The starting design was a 121-residue nanobody against the transcription elongation factor GreAB from Bacteroidota, possibly a single domain of it.

Target: MIDIKKLDEDLTALVKAKIALSKLTYADNDYDKIEEELHDLEDDFQENYGEYLEEALADVHDEFCPDNDVLLPIAYLADEYVVTEDTIDVAPGHGVLVEADDFASSKVTLALAPKPTRIVLQAGNDHKEVVWKAS

Starting nanobody: QVQLQESGGGLVQPGGSLRLSCAASGRTFDILRKSWFRQAPGKEREFVAVAFRTGGFKFYADSVQGRFTVSRDDAKNTVYLQMNSLKPEDTAVYYCAIRTRRGSSSSYRYWGQGTQVTVSA

Predicted structure:
């Protein structure tokens, strides 16, 4: 039984922590503390939501990229997000690279994003689709 | 077992239109995507279009974008390809393909027999 609102809040916190760490360098006094906090958040997130999200990712892989292994959900946190107003979007071209034979050789990526908790597929430069949303 | 039957091919002049159909029969529940491929003589089979179940998402090869439209009628287990503004370069055997939910490692994509499309003056 998954609290969808709590999931979205926890994913938001996780993504914000990832963004915060990306703005720091090794030389910053707080770098090690923030990195440790991020890993703790990732561990908790995987423990609390991993089974639910693994099933969602398996369904997405079956439809869009069935020949690719399904990874742990935390692997689908993109390395860059675009924050606009009250939204968090996956940065263009970021996410787990997958091989999908029905996309005319376009680069295809999958990523997890909050607000709302969803899986985003990107194909080439022009296609971005929400292919799953938590419910 | 899923069986696929394409129809609607034929001879057409450049600039003309054709509508291909592909009917699926047999065990057809859980079809996740319906796609079209084509193969010209002496060339490798190439992707043309796909209609995914999720969100009505559709994707096209660059060579047909804006001229071809894929659609699906899940109640009839049928996928269509509307081909407009046809060019001699579109001459090929057109195949439909479907994918069902993962459960068999040997074949999770089924292919039709193909239908010939010829575009010539």

Structures and binding outcomes were all computed, not measured. Numbering is sequential along each chain, with no antibody scheme.

The nanobody sat across an acidic helix and a neighbouring loop and strands. Its CDR2 residues F52, F57 and F59 lay against the target's F103, the first two also meeting F64, while binder R53 and T54 hydrogen-bonded to target E63. Binder R33 and R109 formed salt bridges with the target loop's D101 and D102, and binder R101 with the helix's D59. Each mutant was built on, and compared with, the best design so far, called the reference.

## Mutant 1: F57L

In CDR2, F57 rested against the target's F64, F103 and E129. For the F57L variant, predicted affinity rose, and it became the reference. Leucine kept F64 and E129 but left F103, while binder F59 reached target A123. A smaller hydrophobic side chain may have let its neighbours settle closer.

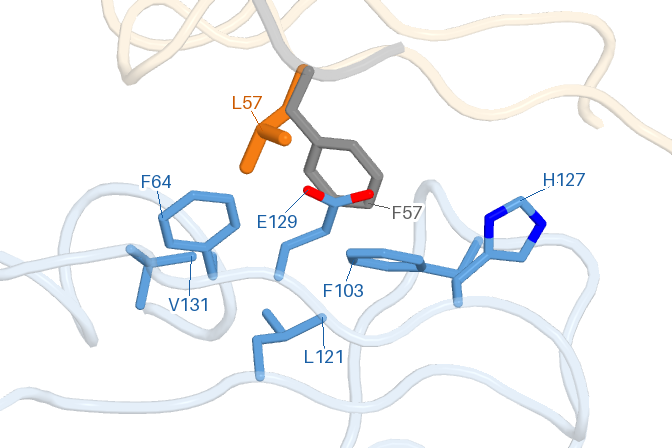
F57L near target F64, F103 and E129, with the old side chain gray, the new orange and target residues blue. Here and below, any dashes link polar atoms that lie close in one sampled model; only those that persist from model to model count as bonds in the text.

## Mutant 2: R101K

CDR3's R101 formed salt bridges with D59 and D62 on the target helix. The R101K variant was a weaker predicted binder than the reference and was dropped. Lysine paired with the same aspartates, so the contacts did not explain the loss.

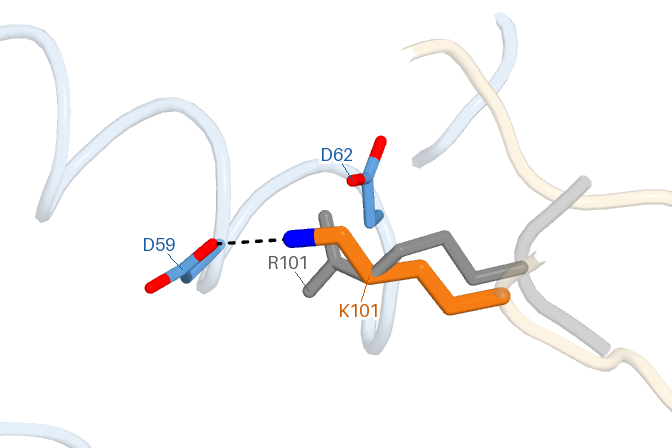
R101K beside target D59 and D62.

## Mutant 3: G55N

G55, in CDR2, had no lasting contact with the target. The G55N form was predicted to grip more tightly and was kept. Asparagine hydrogen-bonded to the backbone of target V130, although framework F47 lost touch with target A104. The amide probably helped by tying CDR2 to a strand that glycine had left unused.

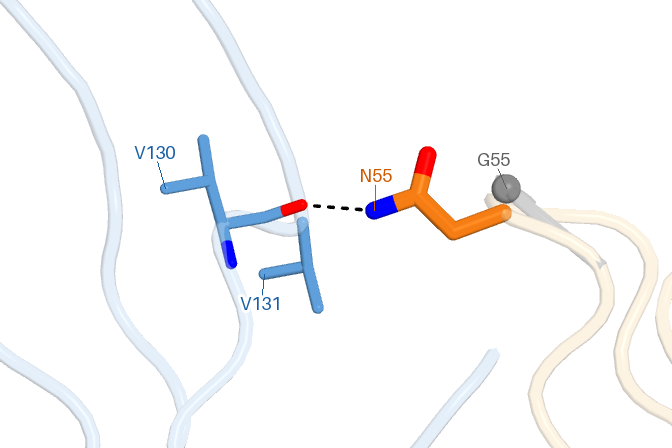
G55N beside target V130 and V131.

## Mutant 4: L32T+R101F

CDR1's L32 lay against target D62 and E63, while binder R101 paired with D59 and D62. Predicted binding deteriorated sharply with L32T+R101F, and the reference stood. Threonine touched only E63, and phenylalanine met the aspartates without balancing their charge. Either loss could have outweighed a new salt bridge from binder R99 to target D67.

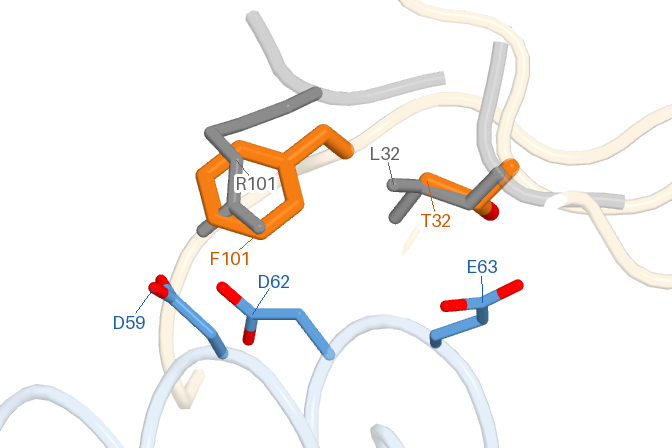
L32T+R101F near target D59, D62 and E63.

## Mutant 5: L57N+R101L

Binder L57 touched target F64 and E129, and binder R101 held the helix aspartates. With L57N+R101L, the modelled association seemed to deteriorate greatly, and the pair was discarded. No reliable pose emerged. Putting a polar group against F64 and removing a positive charge beside the aspartates were both plausible causes.

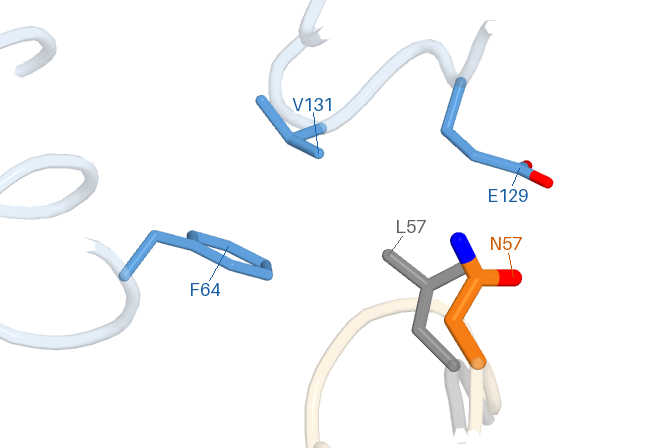
L57N laid onto the earlier design's pose, near target F64, E129 and V131.

## Mutant 6: S35A+F52L+R53Q+N55Y

CDR1's S35 hydrogen-bonded to target D102. In CDR2, F52 nestled against target E63, F64 and F103, R53's backbone bonded to E63, and N55 bonded to V130. For this variant, predicted affinity fell steeply, leaving the reference unchanged. The complex could not be modelled with confidence, so no single mutation could be blamed.

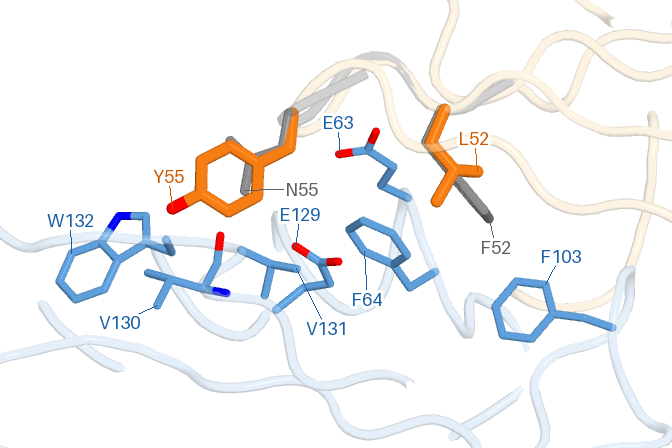
F52L and N55Y laid onto the earlier design's pose, near target E63, F64, F103 and V130.

## Mutant 7: R33A+F59W

CDR1's R33 paired with target D101 and D102 and bonded to the E63 backbone. Binder F59 lay against target F103, A123 and H127. The R33A+F59W variant was a stronger predicted binder and became the reference.

The pose shifted. Alanine made no stable contact, and binder R99 and R109 also lost their salt bridges to the target loop. Tryptophan kept phenylalanine's partners, added target S106 and hydrogen-bonded to the F103 backbone. Binder F52, N55 and L57 gained contact with target D102, E129 and F103, respectively. A better-seated CDR2 apparently outweighed the lost charge pairs, though neither mutation was tested alone.

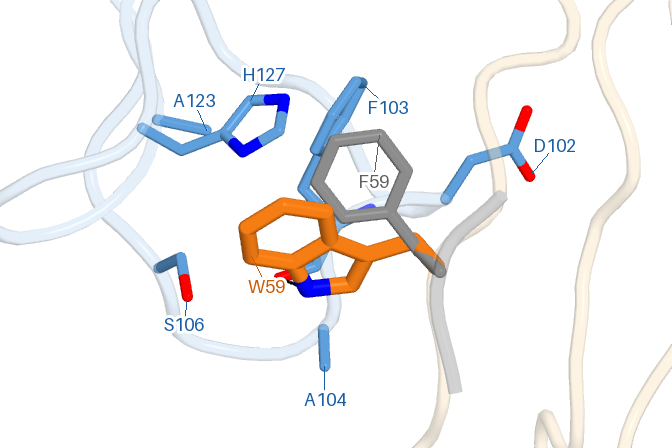
F59W among target F103, S106, A123 and H127.

## Mutant 8: F52Y+T54I+S107D+Y108A

Binder F52 sat among target E63, F64, D102 and F103, while T54 hydrogen-bonded to E63 and touched F64 and V131. In CDR3, S107 had no settled partner and Y108 bonded to target D102. This form was predicted to grip far less tightly and was rejected.

Tyrosine lost D102 and F103, isoleucine lost the hydrogen bonds to E63, and neither new CDR3 residue engaged the target. Binder R53 and R99 gained salt bridges, but these seemingly could not offset the disruption around CDR2.

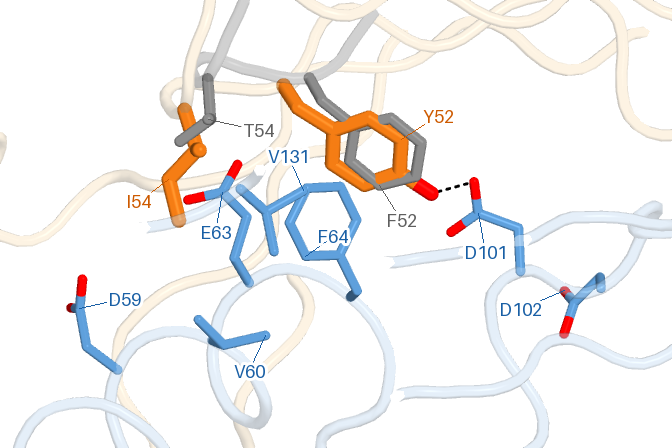
F52Y and T54I near target E63, F64, D102 and V131.

## Mutant 9: R101K

In the shifted pose, binder R101 paired with target D59 alone. This time predicted binding held steady with R101K, and the reference kept arginine. Lysine preserved the salt bridge, suggesting that either cation could serve here, although the same swap had cost something earlier.

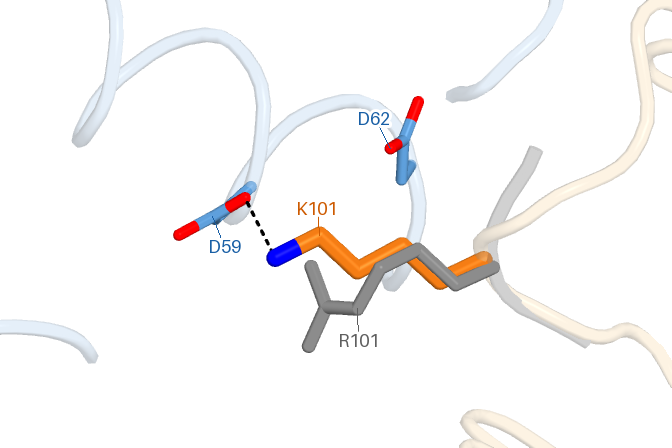
R101K near target D59 and D62.

## Mutant 10: K34M+S105G+S107V+Y108L

CDR1's K34 and CDR3's S107 had no persistent contacts. Binder S105 grazed target P66 and D67, and Y108 bonded to D102. With these mutations, the modelled association seemed to improve, and all four were carried forward.

Valine settled against target D62, which glycine just brushed, while methionine and leucine stayed clear of the target. Binder R109 regained its salt bridge to D102, and N55 lay against target E129. A rearranged CDR3 may have been responsible, but the credit could not be divided.

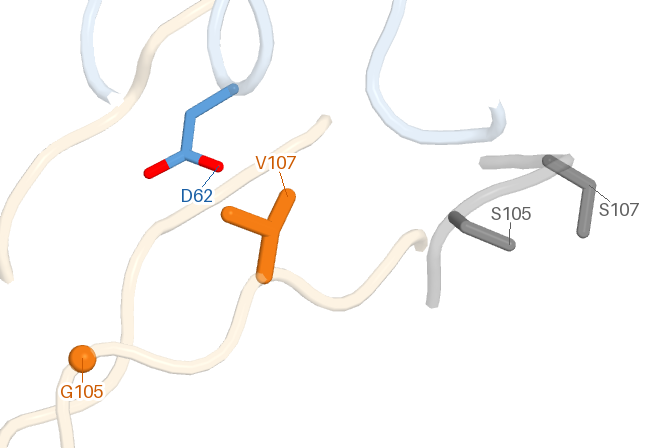
S105G and S107V near target D62, with the old binder laid onto the new pose.

## Mutant 11: V50L+R101D

CDR2's V50 touched target D102, and binder R101 again bridged to D59 and D62. For the V50L+R101D variant, predicted affinity fell a long way, and the reference was retained. No dependable pose was found. An aspartate facing the acidic helix would probably be repelled, though the bulkier leucine may also have contributed.

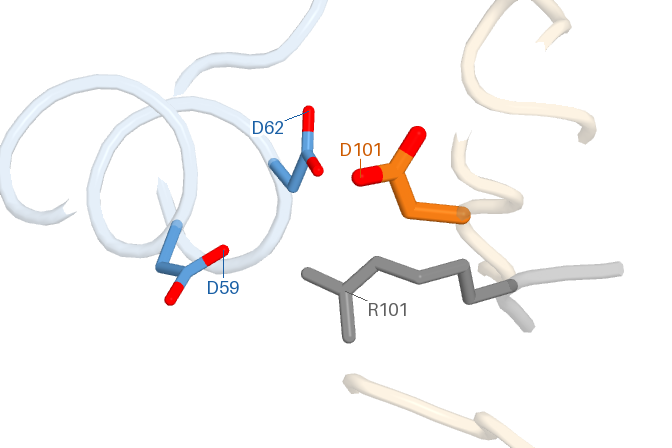
R101D laid onto the earlier design's pose, beside target D59 and D62.

## Mutant 12: F52Y+R53K+W59F+R101K

Binder F52 and W59 both contacted target F103, with W59 also bonding to its backbone. Binder R53 held target E63 through its own backbone, and R101 paired with the helix aspartates. This variant was a much weaker predicted binder and was set aside.

The lysines kept the arginines' contacts. Phenylalanine lost the F103 hydrogen bond and S106, tyrosine added a bond to D102, and binder N55 lost its bond to E129. The aromatic swaps therefore looked the likelier culprits.

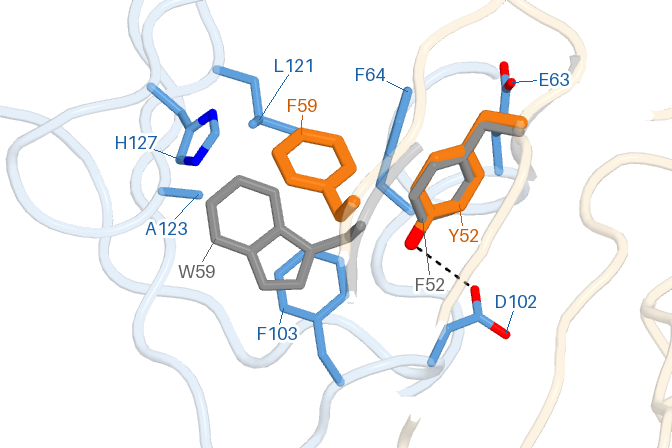
F52Y and W59F near target F64, D102, F103 and H127.

## Mutant 13: T54R+W59L+R99K+R101Y

Binder T54 and W59 bonded to target E63 and F103, respectively. In CDR3, R99 engaged target E63, P66 and D102, and R101 engaged D59 and D62. This form was predicted to grip much less tightly and was not kept. Its placement was too uncertain to read contacts from, but losing threonine's hydroxyl, the indole and a positive charge together may have removed too many anchors.

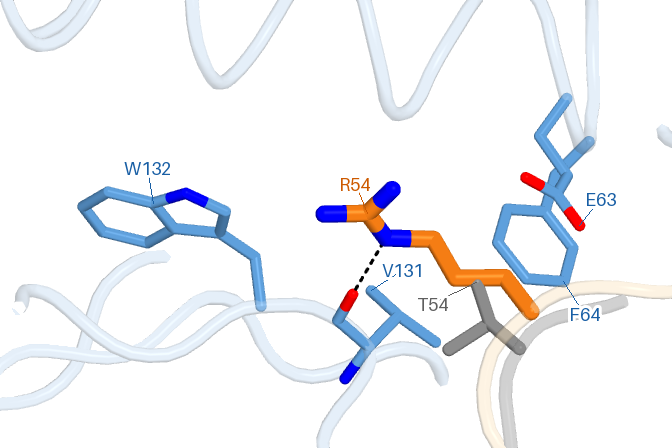
T54R near target E63, F64 and V131.

## Mutant 14: F52Y+T54W+N55K+V107H

Binder F52 and T54 flanked target E63 and F64, N55 bonded to target E129 and V130, and V107 touched D62. Predicted binding deteriorated badly, so the reference stayed.

Tyrosine bonded to D102 but left E63, tryptophan lost threonine's hydrogen bonds, and lysine found no lasting partner. Binder L32 also came off the helix. Histidine's new bond to target D62 apparently could not compensate.

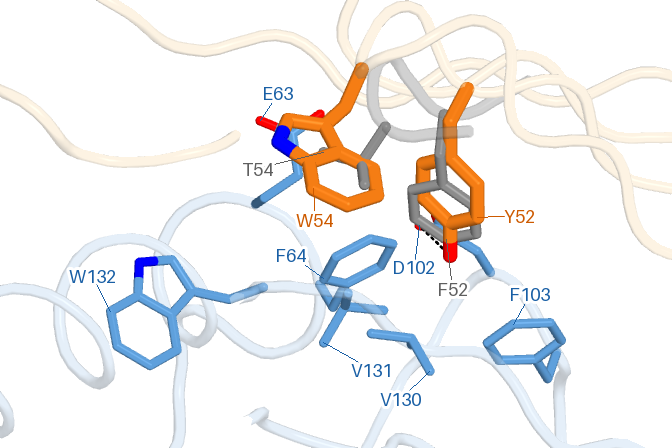
F52Y and T54W near target E63, F64, D102 and V131.

## Mutant 15: L32F+F52H+R53K+N55S

Binder L32, F52 and R53 all met target E63, with F52 also reaching F64, D102 and F103, while N55 held E129 and V130. With these mutations, the modelled association seemed to deteriorate markedly, and none was adopted.

Phenylalanine and lysine kept their predecessors' contacts. Histidine bonded to D102 but lost E63 and F103, serine only skimmed V130, and binder R101 released target D59. Smaller, polar replacements in CDR2 probably loosened the fit.

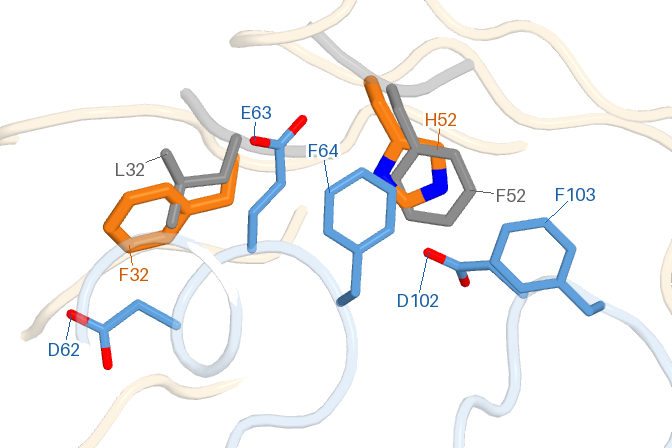
L32F and F52H near target D62, E63, F64, D102 and F103.

## Mutant 16: F52Y

Binder F52 sat between the target helix's E63 and F64 and the loop's D102 and F103. For F52Y alone, predicted affinity fell sharply, and phenylalanine stayed. Tyrosine hydrogen-bonded to D102, but binder N55 lost target E129 and F47 moved from target A104 to F103. The hydroxyl probably disturbed a snug fit, which could also account for much of the loss in the earlier mutants carrying it.

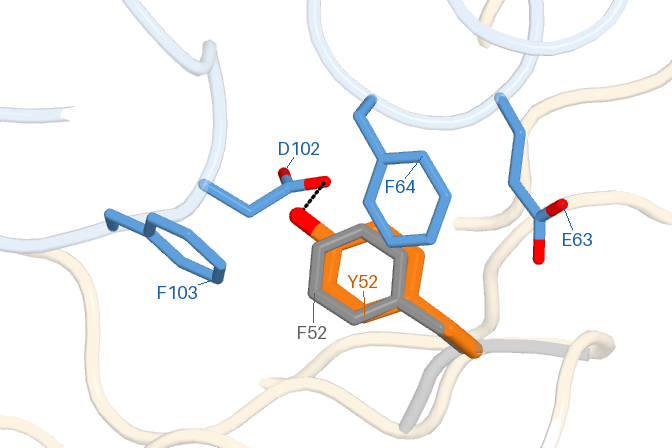
F52Y among target E63, F64, D102 and F103.

## Mutant 17: T54W

Binder T54 bonded to target E63 through both backbone and hydroxyl, and touched F64 and V131. The T54W variant was a weaker predicted binder and was dropped. Tryptophan kept the backbone bond and spread onto E129 and V130, but the hydroxyl bond vanished and binder N55 lost its hold on those strand residues. The large ring seemingly displaced more useful polar contacts.

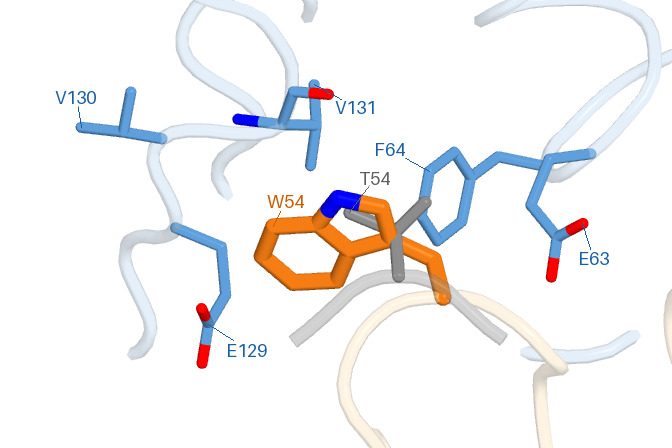
T54W near target E63, F64, E129, V130 and V131.

## The final design

Mutant 10 was the best overall, carrying R33A+K34M+G55N+F57L+F59W+S105G+S107V+Y108L. It was predicted to bind far better than the start, with a confidently modelled interface.

Final nanobody: QVQLQESGGGLVQPGGSLRLSCAASGRTFDILAMSWFRQAPGKEREFVAVAFRTNGLKWYADSVQGRFTVSRDDAKNTVYLQMNSLKPEDTAVYYCAIRTRRGSGSVLRYWGQGTQVTVSA

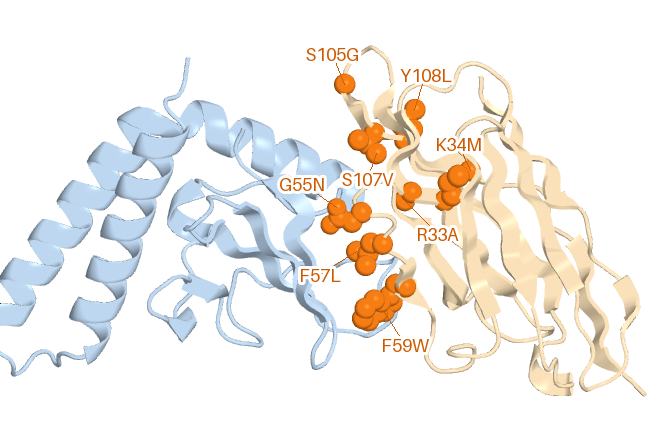
The whole final complex, with the target pale blue, the binder pale orange and side chains that differ from the start as orange spheres.

## What this target wants

The predictions favored a closely fitted CDR2 over the target's F64 and F103. That meant phenylalanine at binder position 52, leucine at 57 and tryptophan at 59, whose indole could both pack and bond to the F103 backbone. Small polar residues completed the fit, with binder T54 bonding to target E63 and N55 to E129 and V130.

Around this core, the favored design placed a cation at binder position 101, preferably arginine, facing target D59 and D62. Binder R99 and R109 paired with target D102, and L32 and V107 lay against the helix, though their separate contributions were not established.

The predictions argued against tyrosine at binder position 52 and tryptophan at 54, each harmful alone. Neutral or acidic residues at 101 and replacements for N55 also fared poorly, but only alongside other mutations. Extra salt bridges or hydrogen bonds did not rescue mutants in which the CDR2 fit was disturbed.